Student: The target is the flagellar biosynthesis protein FlgN from Desulfuromonadia, with the sequence: MTRLSDILAAAEERYRLLLEEASTLLRNFDTAAPEDFDEMMVRRQGIIDDIQKIDEELATLSKEPPFPAGSDDGDALGRFRATREEATRRIVEMDSLVIALARERIGRLQQEMSALGRGKTALHGYERSGREQHHKFNDTV

The starting nanobody, numbered sequentially along its chain, is: QVQLVETGGGLVQPGGSLRLSCTASGFTIDGQPATWYRQAPGKQRELVAVILSLIPFSNYTDSVRGRFTISRDNTKNMVYLQMNSLKPEDTAVYYCNVGASNSWGQGTQVTVSS

Predicted starting complex, target first:
């Protein structure tokens, strides 16, 4: 078991976890609460911090990297690079979808709030005729 | 109208630097990931760099790691690629993309030649 191979395997697992967080958010987008999103972002940040530490470790080890093709280290590095590129492409696609869905949802909420605002304006006028803690419909506009 | 326009390419000697700009119009880049690709003659378009918006994350293809830096300015609706220590193999047309769009601009030519 080589030290480089262990470091690269840890890096590949971090990219897999990062993809899984993006996939989970996309799958559960309509039902996720703000707290779920915040917790997911904290987990993603932790994974990124780990990747940055591993990148620093790799930079130190690979200052003179004669990793010929067919060697254990050369094969491990090649597989890691392919995994990293594919994971990066997928993360871009998944985050782009999340943003598109969020913008669509905000647009629908703005339309609903405009319609509710017309009703709330009428409700506010009704509520202004009297104020009471148990009645929230007598307010001024 | 939705548009992405790449600028900043040119002819430069090996070891030189260039800064590419990508200007988005007709939509906001805020919140969206941004990507730089490049295509050399006779080759397929390849990923160069990515910058996410939902989390502070950037990544690069290995051949440019440590030499190129992707950045963004959401208030100017722009994405950048700072290219240092340029090599002849960096010669290509460079394209930006925002989100997962299949719409591409004309790109900007970078030529690294001694």
């Amino acid at each position: 078991m080589t030290r480089l191979s262990d470091i690269l395997a840890a890096a590949e697992e971090r990219y897999r976890l990062l993809l899984e967080e993006a996939s989970t958010l996309l799958r559960n987008f309509d039902t996720a609460a703000p707290e779920d999103f915040d917790e997911m972002m904290v987990r993603r940040q932790g994974i990124i911090d780990d990747i940055q530490k591993i990148d620093e470790e790799l930079a130190t080890l690979s200052k003179e990297p004669p990793f010929p093709a067919g060697s254990d280290d050369g094969d491990a590095l090649g597989r890691f690079r392919a995994t990293r590129e594919e994971a990066t492409r997928r993360i871009v696609e998944m985050d782009s979808l999340v943003i598109a869905l969020a913008r669509e949802r905000i647009g629908r909420l703005q339309q609903e709030m405009s319609a509710l605002g017309r009703g709330k304006t009428a409700l506010h006028g009704y509520e202004r005729s009297g104020r009471e803690q148990h009645h929230k419909f007598n307010d001024t506009v | 109208q939705v548009q992405l326009v790449e600028t900043g390419g040119g002819l430069v000697q090996p070891g030189g630097s260039l800064r590419l700009s990508c200007t988005a119009s007709g939509f906001t880049i805020d919140g969206q990931p941004a990507t730089w690709y490049r295509q050399a003659p006779g080759k397929q378009r390849e990923l160069v760099a990515v910058i996410l918006s939902l989390i502070p994350f950037s990544n690069y293809t290995d051949s440019v790691r440590g030499r190129f830096t992707i950045s963004r300015d959401n208030t100017k609706n722009m994405v950048y690629l700072q290219m240092n220590s340029l090599k002849p193999e960096d010669t290509a047309v460079y394209y930006c993309n925002v989100g997962a769009s299949n719409s591409w601009g004309q790109g900007t030519q970078v030529t690294v030649s001694s």

Tutor: All the structures and changes in binding we discuss are computed predictions rather than measurements.

Student: The first candidate is L52->I, in the binder's CDR2. How does it fare?

Tutor: Predicted binding is reduced. The binder's L52 rests against the target's I91, whereas with isoleucine no reliable pose emerges, so there are no new contacts to compare. The two side chains are equally large and both hydrophobic, but isoleucine branches closer to the backbone, which may be the difficulty. The starting sequence remains the working design.

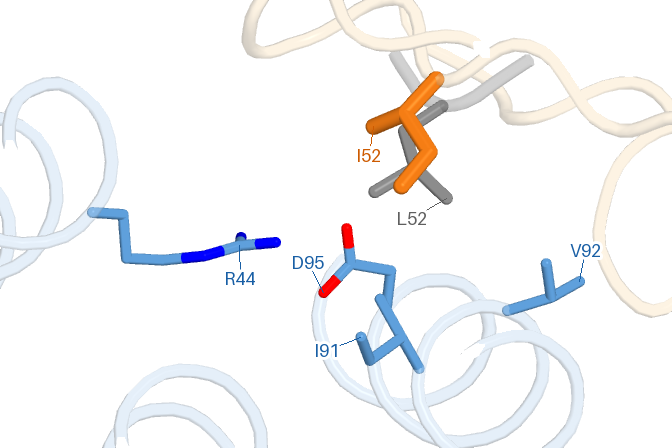
L52->I is shown with the old side chain in gray, the new one in orange, and target residues R44, I91, V92 and D95 in blue. The close-ups each come from a single predicted structure, whose polar contacts are dashed; the text follows the consensus of the predictions, so the two can differ.

Student: What about G31->S, in CDR1?

Tutor: Predicted binding is greatly improved. Glycine only grazes the target's I99, and serine only grazes I99 and R103, so direct contact explains little. Elsewhere, the binder's Q32 and N59 gain hydrogen bonds to the target's S96 and D55 respectively, and binder L47 settles against target E85. In exchange, binder V50 leaves target V92, and hydrogen bonds from binder N59 to target T88 and from binder T61 to target E85 disappear. Perhaps replacing a flexible glycine steadies the loop and adjusts how the whole face sits. The working design now carries G31->S.

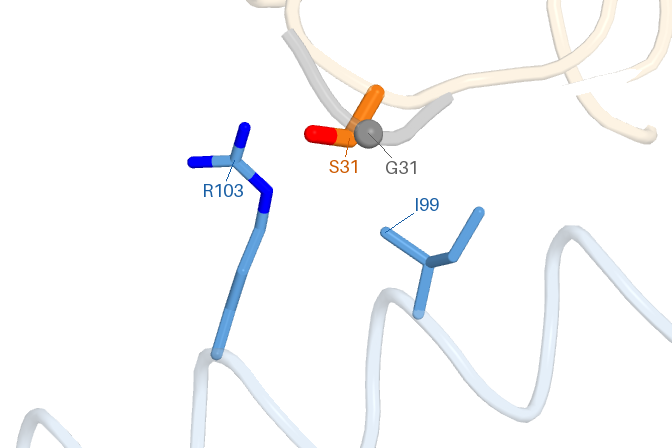
G31->S is shown with target residues I99 and R103.

Student: And the neighboring substitution, D30->Y?

Tutor: It leaves predicted binding essentially unchanged. The binder's D30 holds the target's R103 through a salt bridge and a backbone hydrogen bond, while tyrosine finds no lasting partner. Binder I55 also loses touch with target M41. The contacts do not explain why these losses cost so little. The working design keeps D30.

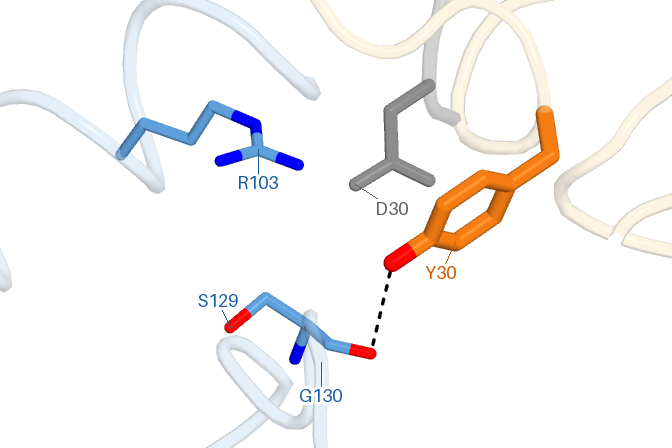
D30->Y appears with target residues R103, S129 and G130.

Student: In CDR3, what does G99->A do?

Tutor: It is predicted to impair binding severely, so glycine stays. The binder's G99 lightly brushes the target's V92 and S96, and the alanine candidate cannot be placed on the target with confidence. There may be no room for even a methyl group, or the loop may need a backbone shape that only glycine adopts easily.

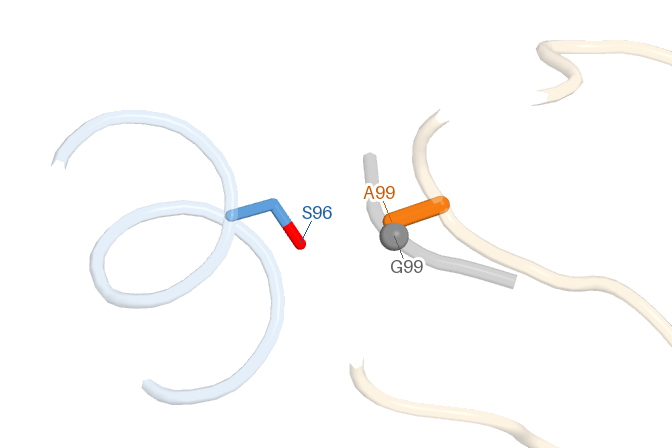
G99->A is drawn with target residue S96.

Student: Back at binder position 52, how does L52->V compare with the working design?

Tutor: Predicted binding is greatly reduced. Leucine's contact with the target's I91 again gives way to a complex with no dependable pose. Valine branches next to the backbone, as isoleucine does, and is also smaller. Together the results suggest that this site depends on leucine's shape and reach as well as its hydrophobicity. L52 is retained.

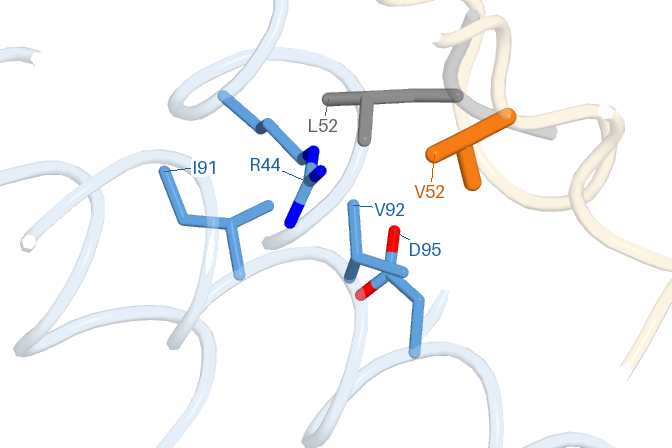
L52->V is shown with target residues R44, I91, V92 and D95.

Student: What happens with S31->P?

Tutor: Predicted binding is about the same. Proline lies against the target's I99, which serine only skims. Binder V50 and P56 gain contact with target V92 and Q45 respectively, and binder N59 recovers its hydrogen bond to target T88. However, binder Q32 loses its hydrogen bond to target S96, and binder L47 leaves target E85 and T88. These trades may cancel. Since serine and proline both restrict the backbone more than glycine does, the tie fits the idea of a steadier loop. S31 stays.

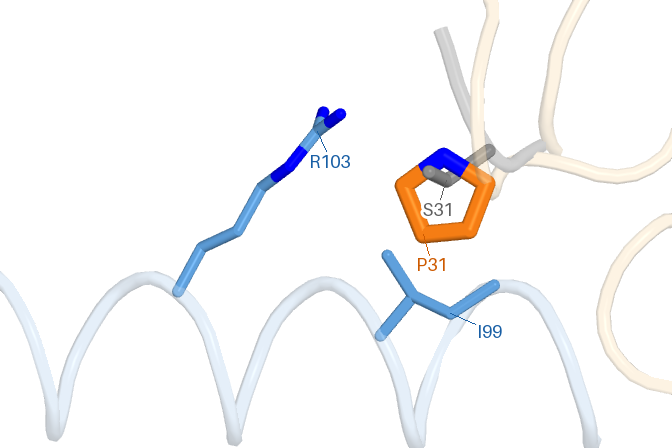
S31->P appears with target residues I99 and R103.

Student: The next candidate is Q32->Y, also in CDR1.

Tutor: This substitution is predicted to improve binding. Glutamine touches the target's S96 and hydrogen-bonds to it. Tyrosine gives up that bond but spreads across S96, I99 and R103, on successive turns of a target helix. A broad ring covering that surface is plausibly worth more than the polar contact it replaces. The working design becomes G31->S + Q32->Y.

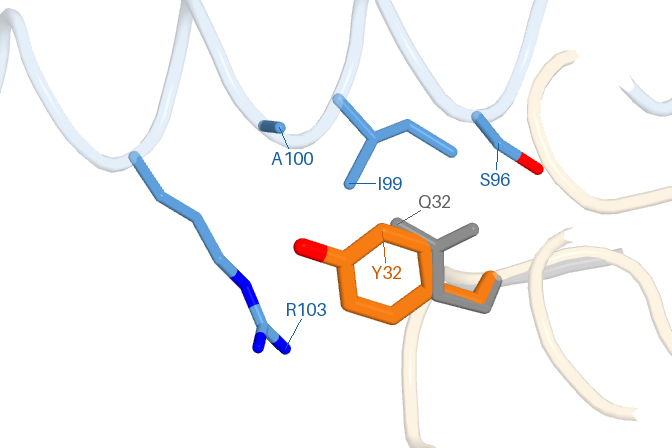
Q32->Y is drawn with target residues S96, I99, A100 and R103.

Student: On that background, what is the effect of S31->E?

Tutor: Predicted binding is reduced. Where serine lightly touches the target's I99 and R103, glutamate forms a salt bridge with R103, while binder I55 loses contact with target Q45. The binder's D30 already pairs with that arginine, so another acid next door may bring more repulsion and desolvation cost than the bridge repays. The working design keeps serine.

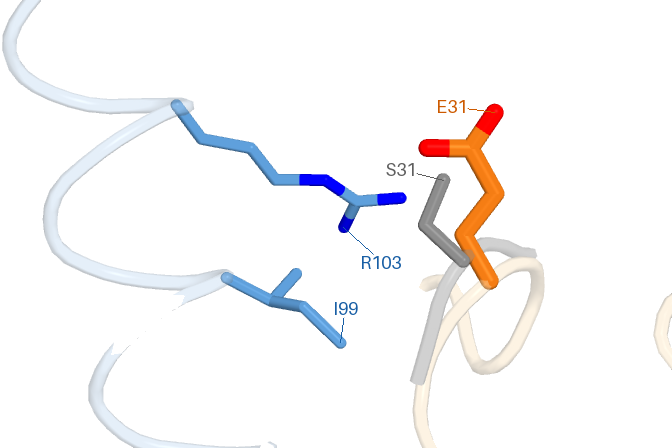
S31->E is shown with target residues I99 and R103.

Student: And Y32->F?

Tutor: There is no appreciable change in predicted binding. Phenylalanine covers the same target residues as tyrosine, S96, I99 and R103, although a salt bridge between binder R65 and target D55 is lost elsewhere. Because this substitution removes only the hydroxyl, it suggests that the ring supplies the benefit at this position. Y32 is carried forward.

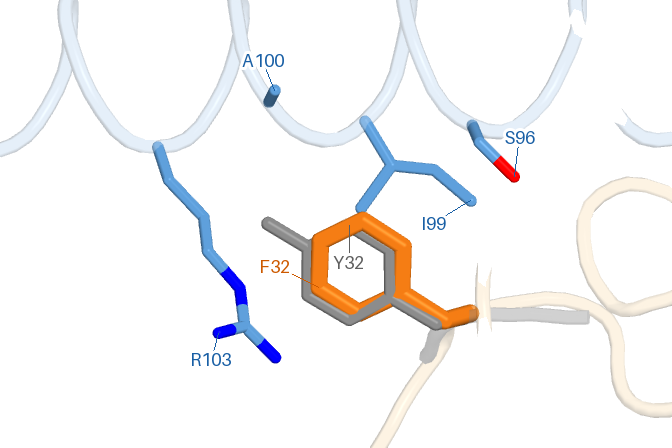
Y32->F appears with target residues S96, I99, A100 and R103.

Student: How does L54->R, in CDR2, turn out?

Tutor: Predicted binding is sharply reduced, and L54 stays. Leucine sits against the target's D95 and I99, while the arginine candidate has no trustworthy pose. One might expect arginine to pair with D95, but the target's R44 is also nearby, and a long, charged side chain may fit poorly into a space that suits a compact, nonpolar one.

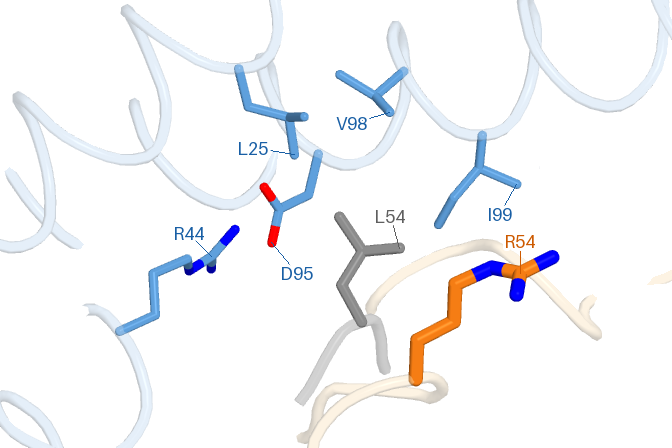
L54->R is shown with the variant laid onto the earlier design's pose, alongside target residues L25, R44, D95, V98 and I99.

Student: What about P33->N, in CDR1?

Tutor: It is predicted to impair binding greatly. Proline rests on the target's V92, whereas asparagine hydrogen-bonds to the V92 backbone and to target S96. Binder V50 and L52 also gain contact with V92, and binder Y32 gains a hydrogen bond to target R103. Against that, Y32 leaves S96, binder D30 loses its salt bridge to R103, and binder L47 parts from target E85. Proline's rigid, nonpolar ring may position the loop in a way that the added hydrogen bonds cannot make up for. P33 remains.

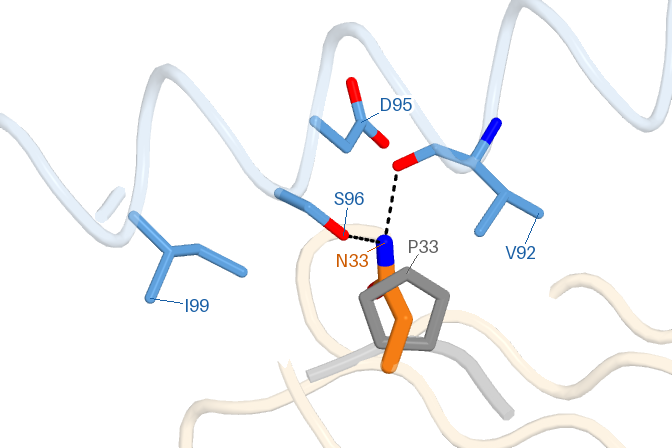
P33->N is drawn with target residues V92, D95, S96 and I99.

Student: What does I55->V do in CDR2?

Tutor: Predicted binding holds roughly level. Isoleucine touches the target's M41, R44, Q45 and I48, and the smaller valine keeps R44 and I48. Those retained contacts may be the ones that matter most here. With no clear gain, the working design keeps I55.

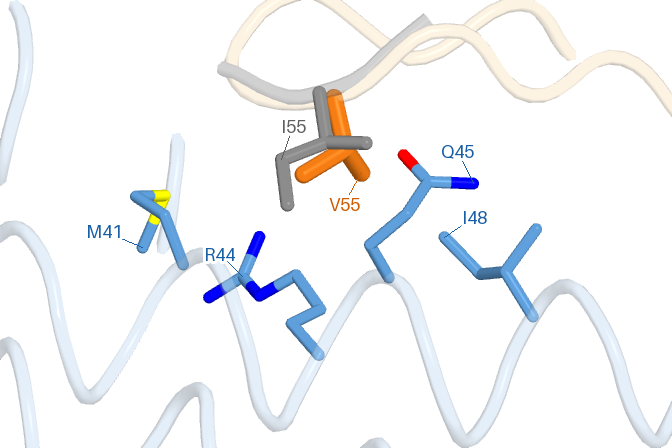
I55->V appears with target residues M41, R44, Q45 and I48.

Student: And F57->L, in the same loop?

Tutor: Predicted binding is greatly reduced. The binder's F57 lies across the target's I48, I51 and Q52. With leucine the pose shifts, and the new side chain merely grazes target L26. The binder also loses D30's salt bridge to target R103, L47's contact with target E85 and L52's contact with target I91. Such widespread losses suggest that the flat aromatic ring helps seat the whole binder. F57 is kept.

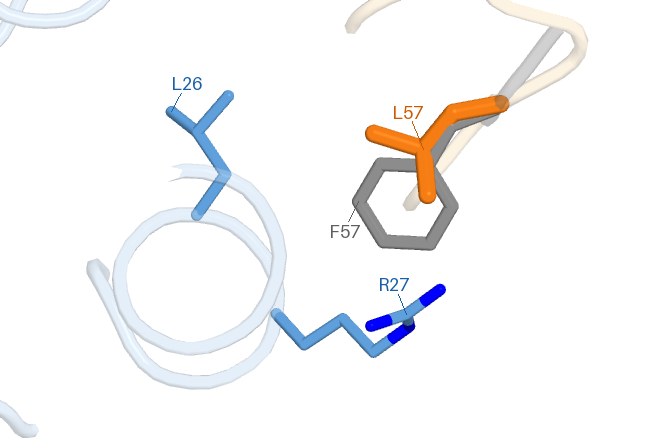
F57->L is shown with the old binder laid onto the new pose, alongside target residues L26 and R27.

Student: How does the candidate with I55->W do?

Tutor: Here the substitution is predicted to impair binding severely. Isoleucine's contacts with the target's M41, R44, Q45 and I48 vanish, and tryptophan makes no persistent contact of its own. The binder shifts, taking its L47 off target E85 and T88 and its L54 off target D95. As valine is tolerated, the likely problem is tryptophan's bulk. I55 stays.

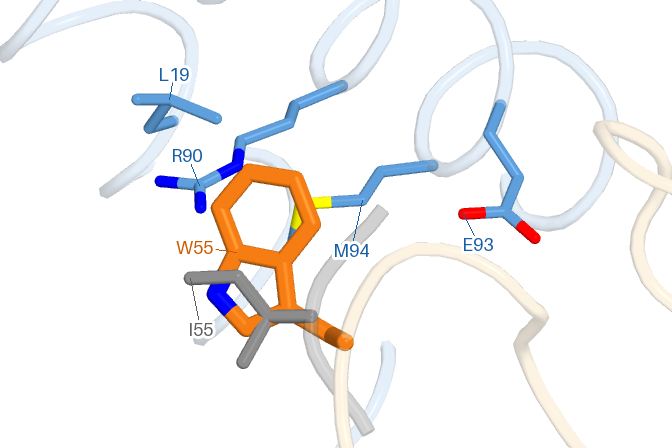
I55->W is drawn with the old binder laid onto the new pose, alongside target residues L19, R90, E93 and M94.

Student: What is the result of L54->Q?

Tutor: Predicted binding is reduced by a wide margin, so leucine is retained. The binder adopts a different pose. In place of leucine's contacts with the target's D95 and I99, glutamine hydrogen-bonds to target R89, touches R90 and E93, and has a backbone hydrogen bond with E93. Since neutral glutamine and charged arginine both fare badly, losing the nonpolar side chain is a likelier common cause than charge alone.

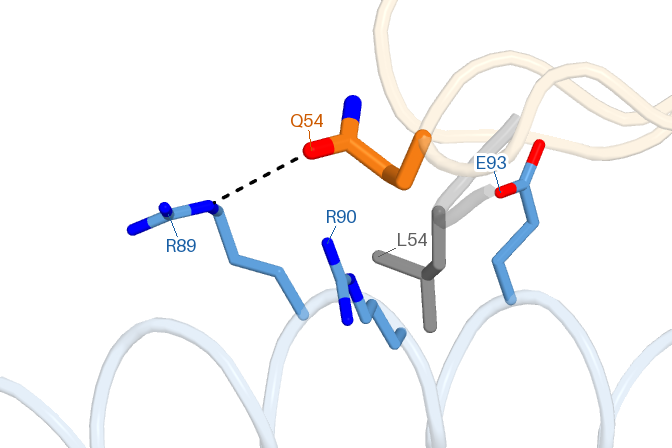
L54->Q appears with the old binder laid onto the new pose, alongside target residues R89, R90 and E93.

Student: Which design comes out best overall?

Tutor: The one carrying G31->S + Q32->Y. Its predicted binding is greatly improved over the start, though confidence in its modelled interface is only moderate. Its sequence is: QVQLVETGGGLVQPGGSLRLSCTASGFTIDSYPATWYRQAPGKQRELVAVILSLIPFSNYTDSVRGRFTISRDNTKNMVYLQMNSLKPEDTAVYYCNVGASNSWGQGTQVTVSS

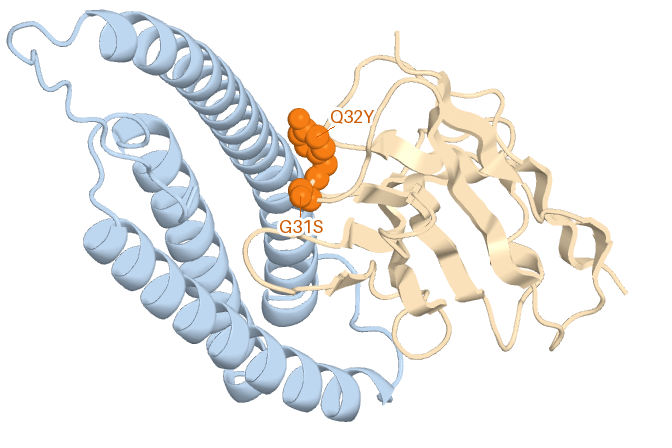
The whole final complex is shown with the target in pale blue, the binder in pale orange, and the side chains from G31->S + Q32->Y as orange spheres.

Student: So what does this target want from a binder?

Tutor: The predictions favor closely fitted hydrophobic side chains in CDR2. That means leucine at 52 against the target's I91, leucine at 54 against its D95 and I99, isoleucine or valine at 55 against its R44 and I48, and phenylalanine at 57 across its I48, I51 and Q52.

In CDR1 they favor serine or proline at 31, an aromatic ring at 32 along the target's S96, I99 and R103, and proline at 33 on its V92. In CDR3 they favor glycine at 99, whose backbone hydrogen-bonds to target S96 in the final model. Polar contacts surround these, including binder N59 with target Y15 and binder D62 with target R81 and R84, but no candidate tests them directly. The salt bridge from binder D30 appears dispensable.

The predictions argue against isoleucine or valine at binder position 52, polar side chains at 54, great bulk at 55, losing the ring at 57, glutamate at 31, asparagine at 33 and even alanine at 99. On this helical surface, they generally favor side chains that match its shape over ones that add a hydrogen bond or salt bridge.